# Mutating a nanobody against an HTH crp-type domain-containing protein

Our target is an HTH crp-type domain-containing protein from Eubacteriales.

Target sequence: MSVNFRKIIQYITSSEYRYPLNNEFLELLHKEDLKIEFADKNELLISNEMPSNYIFLLLDGYCRTEKYSASGKLLKSIAAGPIQIYGLFEAVHPTLTQHTATIRCITSCAYIRILNKRYIDELLADPAFGWGNIQYLSSFINQVLTENDSLLLNNTRDKLLLQLYQYCPGTRFPTILKVKKEELAQILNISLRTLYRQLDFLYSEGLISSSRGKILITEIQYYKIQDILNGLF

Starting nanobody, numbered sequentially along the chain: QVQLVESGGGLVQAGDSLRLSCAASGRFFSYLPAGWFRQAPGKERERVASINPSGSKTDYADSVKGRFTISRDNAKRTLYLQMNTLKPEDTAVYYCAAKRNSRWKYWGQGTQVTVSS

Predicted complex (target, then binder):
């Protein structure tokens, strides 16, 4: 059992985490025999149905979960960066022995791979460390439930509307979205040309506005989008 | 993706010192083991020195031990080679390199070091 191991993981999974790791933490990783590994854009970090032997701690980059629905539809999550502890769900589950989803790198990624037994031994050794991981899983469940709405959508227009709606805090209007169009296209897994075409449709429908090249959403538009999204589910 | 650019090479006399620098681009450099290699005319490229990501562990070829010092500054994304007591046999093109997933994958263009007697 290692205080240094838990210290590293708790830092990387905290709101205080800053990329890149400083020399103190790089040395702690070395002492704990943990190696930083890298994956290229579009590489699979985890393949569905592969044996669940490792937990993958994302240090930098963005990944997406991919899973087939019961009806055979390929479901893709919103791309997410740190904090991500991939494989924890399977590692602590009483009966799962295989990964339940594919994790694809959307950008180049840096990560740490940790044997399940080692991670679980540390969870059991320190109640505070265990509690922090339970809180992570609770947040993960909440994210999955929220994303179910997106996974039920059949077309790009509706997925775009949901994404734009999720960027709005809902408390200050008008809202100017800070997201770059290139990033939005990447998140939605569409070409930039397709994104502009879809945005043009939304502008023409009066659901969104433009302000100096940025997407602007008024209070009226926000509630119109909300009504549309509620009707889809 | 990491790009590496060496500087600091040149012509010096035997016994002189020279400091090579390698500027790295790319956000992952501080996580990579790094090193200096050299290639003299007609010879195979050889490892001169290597350093782990934190800078806490270094390794040297026997021919340069005690004379050369590898170091890194991760905040500046820079790798250094301090070369003291240079000998004519140190004449070579020196290359900065970084290791990814157990392979020396990223290489600079090289900088010429010439040591005259």
């Amino acid at each position: 059992m290692s205080v240094n191991f838990r210290k590293i993981i708790q830092y990387i999974t905290s709101s205080e985490y800053r990329y890149p790791l400083n020399n103190e933490f790089l040395e702690l990783l070395h002492k704990e025999d943990l190696k930083i590994e890298f994956a290229d854009k579009n590489e699979l970090l985890i393949s569905n149905e592969m044996p669940s032997n490792y937990i993958f701690l994302l240090l930098d980059g963005y990944c997406r979960t991919e899973k087939y629905s019961a009806s055979g539809k390929l479901l893709k999550s919103i791309a997410a960066g740190p904090i991500q502890i991939y494989g924890l769900f399977e590692a602590v589950h009483p009966t799962l022995t295989q990964h339940t989803a594919t994790i694809r790198c959307i950008t180049s990624c840096a990560y740490i791979r940790i044997l399940n037994k080692r991670y679980i031994d540390e969870l059991l050794a320190d109640p505070a460390f265990g509690w922090g991981n339970i809180q992570y899983l609770s947040s993960f469940i909440n994210q999955v439930l929220t994303e179910n709405d997106s996974l039920l959508l059949n077309n790009t227009r509706d997925k775009l509307l949901l994404q734009l709606y999720q960027y709005c805090p809902g408390t200050r209007f008008p809202t100017i979205l800070k997201v770059k169009k290139e990033e939005l296209a990447q998140i939605l897994n569409i070409s930039l040309r397709t994104l502009y075409r879809q945005l043009d449709f939304l502008y023409s429908e009066g659901l969104i506005s433009s302000s100096r090249g940025k997407i602007l959403i008024t209070e009226i538009q926000y509630y119109k989008i909300q009504d549309i999204l509620n009707g889809l589910f | 993706q990491v790009q590496l650019v060496e500087s600091g090479g040149g012509l010096v006399q035997a016994g002189d010192s020279l400091r090579l620098s390698c500027a790295a681009s790319g956000r992952f450099f501080s996580y990579l083991p790094a090193g200096w290699f050299r290639q003299a005319p007609g010879k195979e490229r050889e490892r001169v020195a290597s350093i782990n990501p934190s800078g806490s562990k270094t390794d040297y070829a026997d021919s340069v031990k005690g004379r050369f010092t590898i170091s890194r500054d991760n905040a500046k994304r820079t790798l250094y080679l301090q070369m003291n007591t240079l000998k004519p046999e140190d004449t070579a093109v020196y290359y900065c390199a970084a290791k990814r997933n157990s392979r020396w994958k990223y290489w600079g263009q090289g900088t010429q070091v010439t040591v005259s007697s």

Every structure and outcome here is a computational prediction, untested by experiment.

## K57->D

We begin in the binder's CDR2 with K57->D. The lysine lies against the target's H30 and forms a hydrogen bond with it.

This variant is a far better predicted binder and becomes the template, the design we build on. D57 still touches H30, without the hydrogen bond, and binder P53 now meets target L26. Histidine can carry a positive charge, so an acidic neighbor may suit it better than a basic one.

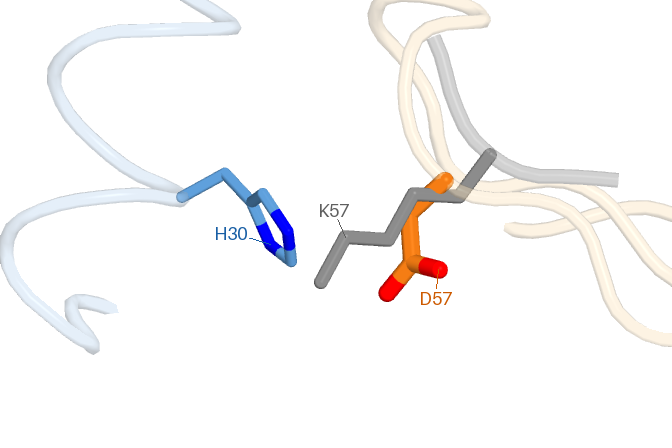
K57->D beside target H30, with the old side chain gray, the new one orange and target residues blue. The close-ups each come from a single predicted structure, whose polar contacts are dashed; the text goes by what most predictions agree on, which may be fewer bonds.

## Y31->N

Next comes Y31->N in CDR1. The tyrosine touches target Y19, P20, L21, L26, I36, F38 and A110, and hydrogen-bonds to the L21 backbone.

The variant scores far below the template. It has no reliable predicted placement on the target, probably because a small polar amide covers this largely hydrophobic patch poorly.

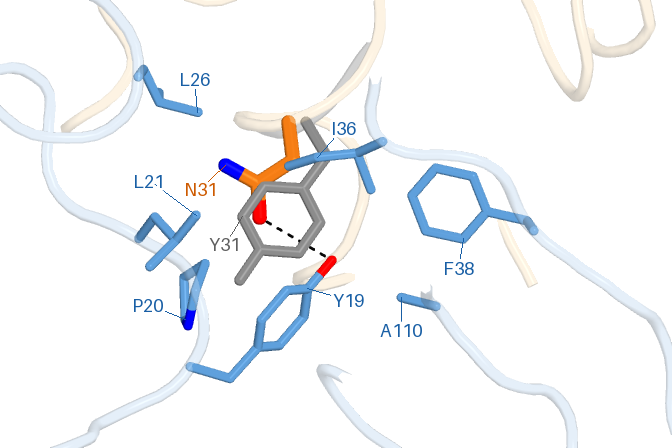
Y31->N among target Y19, P20, L21, L26, I36, F38 and A110.

## Y31->L

Y31->L replaces the same ring, and its bond to target L21, with a branched hydrocarbon.

This mutation is computed to be strongly unfavorable, and no convincing binding mode emerges. In this template, hydrophobic character alone apparently cannot stand in for tyrosine.

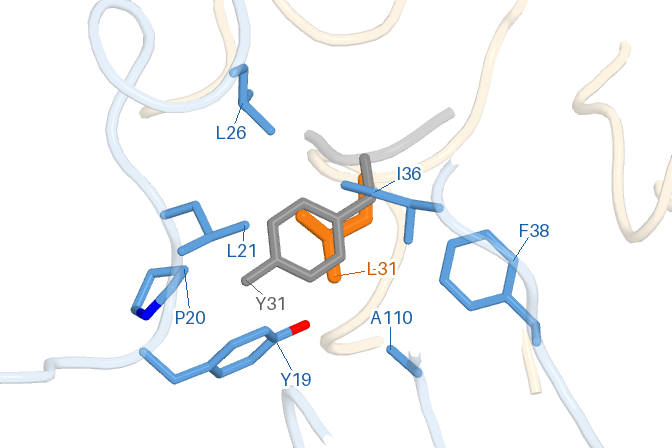
Y31->L with the target patch around L21, I36 and F38.

## S54->P

Back in CDR2, we take S54->P. The serine sits against L26 and E27 on a target helix, hydrogen-bonding to E27.

The result is a much poorer predicted binder. Proline still touches both residues, but the hydrogen bond disappears, as does the contact between binder P53 and target L26. The missing hydroxyl and a stiffer backbone could both contribute.

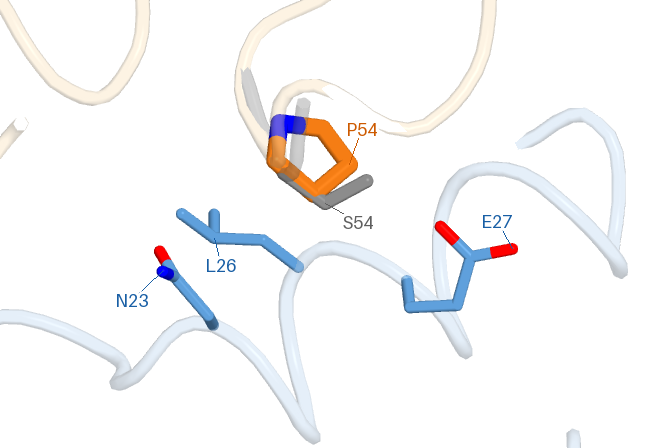
S54->P near target N23, L26 and E27.

## S54->V

S54->V puts a branched, nonpolar side chain where serine meets target L26 and E27.

It scores far below the template, and the complex cannot be modelled with confidence. Valine has no hydroxyl to offer E27 and may crowd the helix.

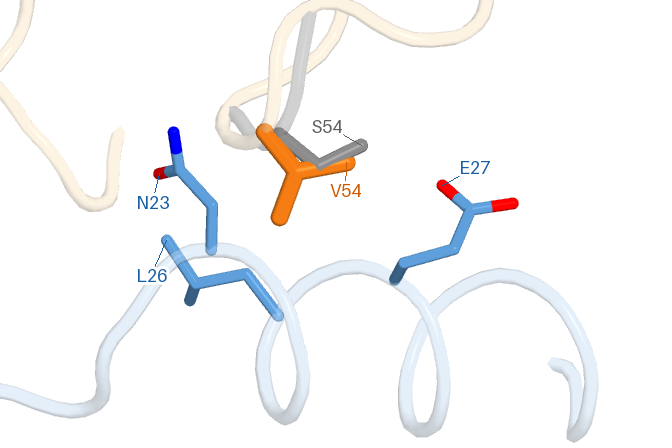
S54->V laid onto the template's pose, near target N23, L26 and E27.

## S54->Y

With S54->Y, the serine that bonds to target E27 gives way to a ring with its own hydroxyl.

This too is a far poorer predicted binder, with no dependable placement. Tyrosine holds its hydroxyl much farther out, so the three substitutions together suggest a need for a small hydrogen-bond donor.

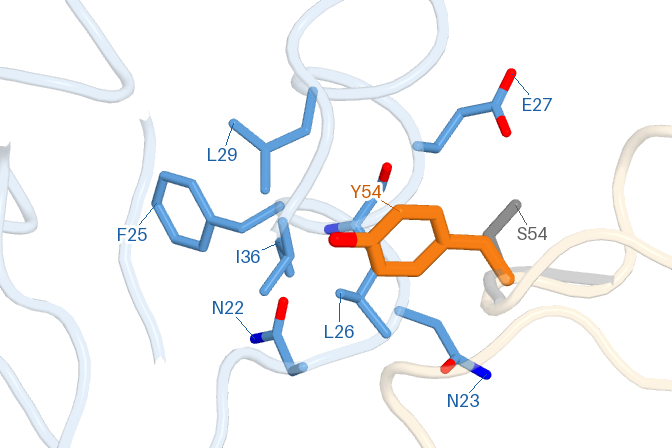
S54->Y laid onto the template's pose, with target residues including N23, L26 and E27.

## S30->G

S30->G removes a CDR1 side chain that only grazes target P20 and L26.

The mutation is computed to be unfavorable. Glycine just brushes L26, while binder R27 and F28 stop packing against target Y19. Added flexibility may unsettle the loop that presents them.

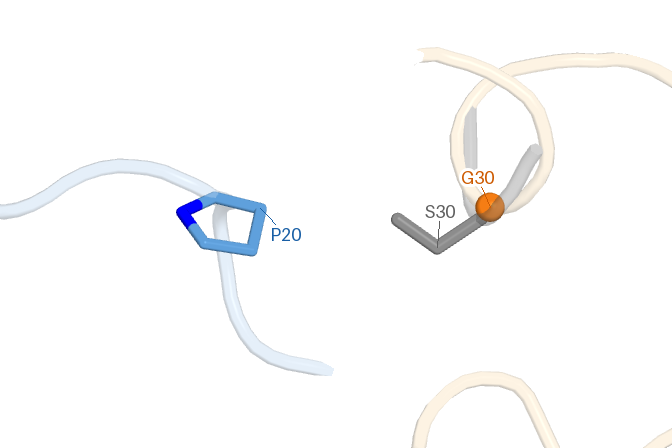
S30->G beside target P20.

## F28->I

Now consider F28->I, also in CDR1. The phenylalanine nestles among target Y19, F38, D60, S108, C109 and A110.

This variant scores far below the template and has no trustworthy pose. Isoleucine, shorter and branched near the backbone, probably cannot fill the space of a flat ring.

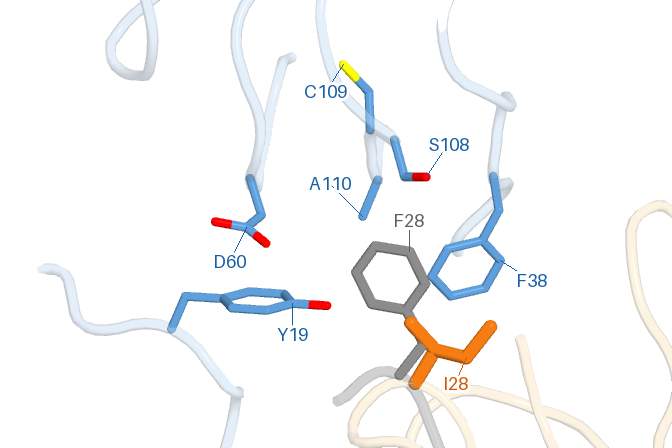
F28->I among target Y19, F38, D60, S108, C109 and A110.

## D57->Q

D57->Q exchanges the aspartate resting against target H30 for a longer, neutral amide.

We get a poorer predicted binder. Glutamine still reaches H30, but binder P53 loses its contact with target L26. That fits a preference for a short, acidic residue at position 57, although length and charge are not separated.

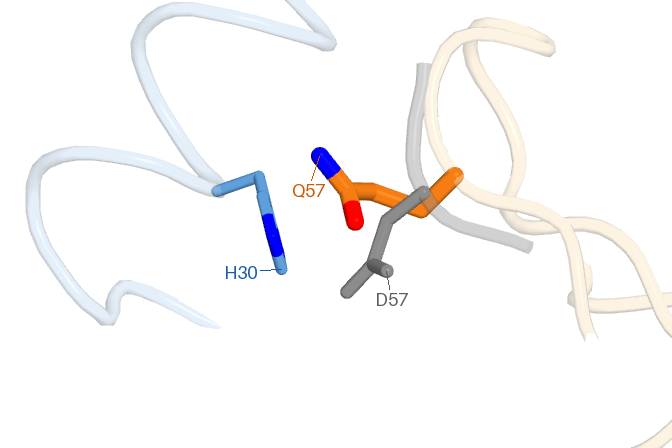
D57->Q beside target H30.

## F28->L, S30->N and S54->I

Here three mutations arrive together. F28->L replaces the ring by target Y19 and F38, S30->N alters a light contact with P20 and L26, and S54->I removes the hydroxyl bonded to E27.

The combination is computed to be highly unfavorable, leaving no credible interface to inspect. Earlier variants make positions 28 and 54 plausible causes, but we cannot divide the blame.

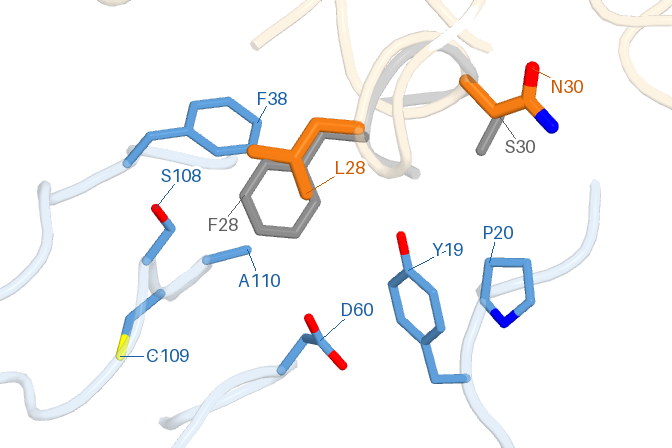
F28->L and S30->N laid onto the template's pose, near target Y19, P20, F38 and D60.

## F28->L, Y31->A and R100->K

F28->L and Y31->A replace two rings that touch target Y19 and F38. Alongside them, R100->K changes a CDR3 arginine that leans on F38 and forms a salt bridge with target D40.

The variant is a much poorer predicted binder, and its placement is uncertain. Lysine preserves the charge, so the loss of both rings is the likelier explanation, though no mutation is isolated.

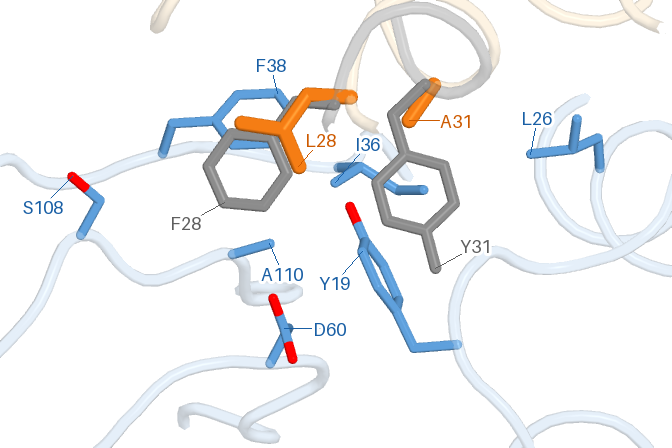
Y31->A and F28->L with target residues including Y19, I36, F38 and D60.

## Y31->F, S56->R and R100->F

Y31->F takes the hydroxyl off the residue bonded to target L21. S56->R replaces a CDR2 serine bonded to target E27, and R100->F swaps the partner of target D40 for a ring.

Together they score far below the template, with no reliable pose. Three polar interactions are at risk at once, so we cannot tell whether phenylalanine alone would serve at position 31.

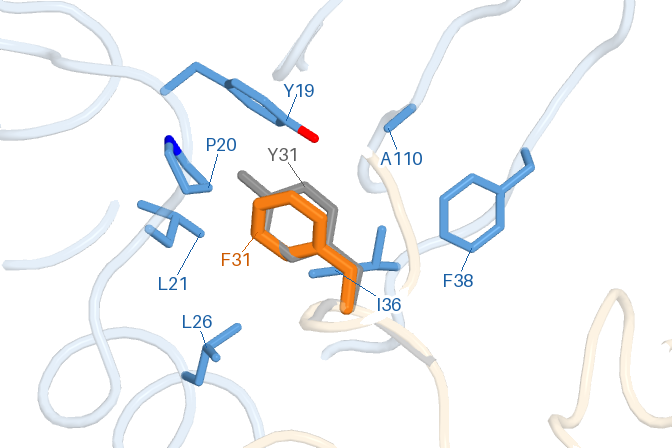
Y31->F laid onto the template's pose, near target Y19, L21, I36 and F38.

## S56->P

S56->P changes that same CDR2 serine, a hydrogen-bond partner of target E27, on its own.

It is computed to be very unfavorable, and no clear binding mode remains. Proline cannot donate that bond and may also distort the loop.

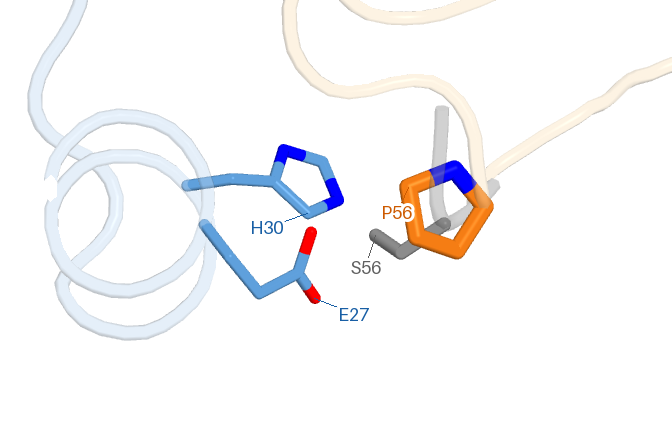
S56->P near target E27 and H30.

## P53->Y

P53->Y puts an aromatic side chain in place of the CDR2 proline that touches target L26.

This is a far poorer predicted binder, with no well-defined placement. Tyrosine may be too bulky here, or the loop may rely on proline for its shape.

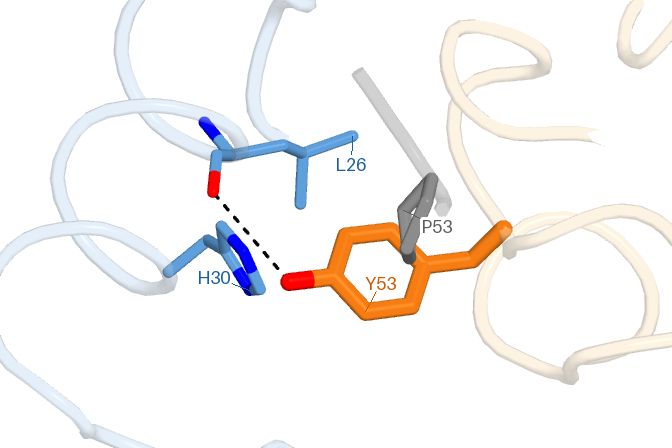
P53->Y near target L26 and H30.

## F28->Y

F28->Y adds a hydroxyl to the CDR1 ring lying among target Y19, F38, D60 and S108 through A110.

The variant scores above the template and takes its place, carrying D57 along. Y28 keeps most of the ring's packing and gains hydrogen bonds to D60 and the S108 backbone. Binder R27 gives up its own bond to that backbone, and binder P53 loses target L26. The hydroxyl's new interactions seem to outweigh those losses.

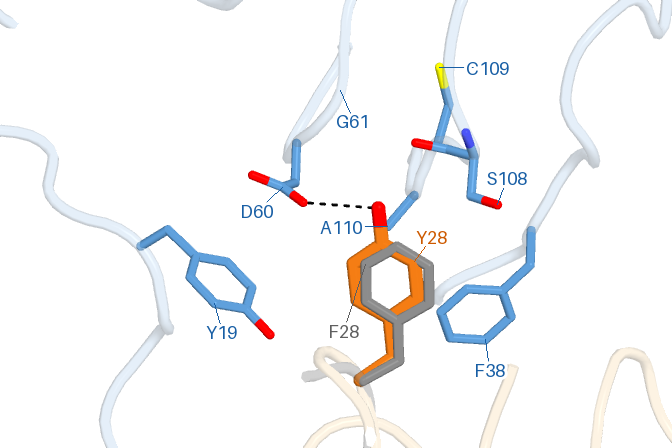
F28->Y with target residues including Y19, F38, D60 and S108.

## Y31->L, L32->M and S102->G

Y31->L again replaces the tyrosine that covers the hydrophobic patch and bonds to target L21. L32->M changes its neighbor, which touches target F38, and S102->G trims a CDR3 residue with no consistent target contact.

This combination is computed to be favorable, and all three mutations join the template. L31 contacts target Y19, L21, I36 and F38, without the hydrogen bond. M32 stays against F38, and G102 makes no lasting contact. Elsewhere, binder P53 regains target L26, and binder N101 now meets target E37.

Remember that Y31->L alone scores far below the earlier template. Y28, M32 or G102 may let the loops settle differently around leucine, but the contacts do not explain the reversal.

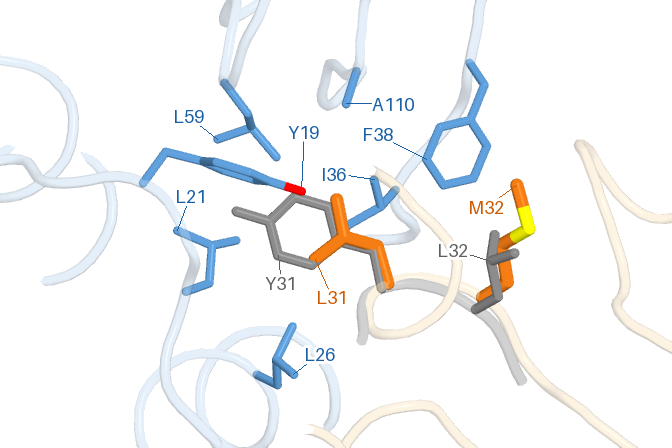
Y31->L and L32->M with target residues including Y19, L21, I36 and F38.

## L31->V

L31->V shortens the leucine that touches target Y19, L21, I36 and F38.

The variant scores below the template, so leucine stays. Valine keeps I36 and F38 and picks up target L26, but loses Y19 and L21, probably because it is too short to span the patch.

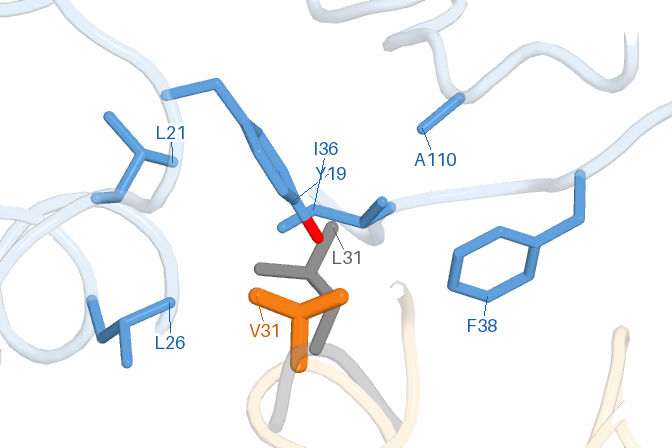
L31->V among target Y19, L21, L26, I36, F38 and A110.

## The resulting design and what the target wants

The best design carries F28->Y, Y31->L, L32->M, K57->D and S102->G. It is a far better predicted binder than the start, with a confidently modelled interface.

Final sequence: QVQLVESGGGLVQAGDSLRLSCAASGRYFSLMPAGWFRQAPGKERERVASINPSGSDTDYADSVKGRFTISRDNAKRTLYLQMNTLKPEDTAVYYCAAKRNGRWKYWGQGTQVTVSS

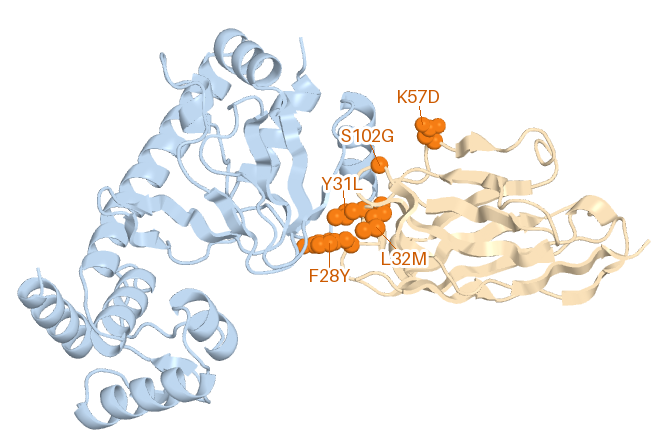
The whole final complex, with the target pale blue, the binder pale orange and side chains that differ from the start as orange spheres.

In CDR1, the predictions favor covering the surface around target Y19 and F38. Binder position 28 does best with tyrosine, whose ring packs while its hydroxyl reaches target D60 and S108. Position 31 suits a sizeable hydrophobic residue: tyrosine, or leucine in the company of Y28, M32 and G102.

In CDR2, they favor compact residues against the target helix: proline at 53 by L26, serines at 54 and 56 bonded to E27, and aspartate at 57 by H30. Binder R27 and R100 supply salt bridges to target D60 and D40, though neither is tested alone.

The predictions argue against isoleucine at 28, glycine at 30, small residues at 31, tyrosine at 53, and bulk or proline in place of the serines facing target E27.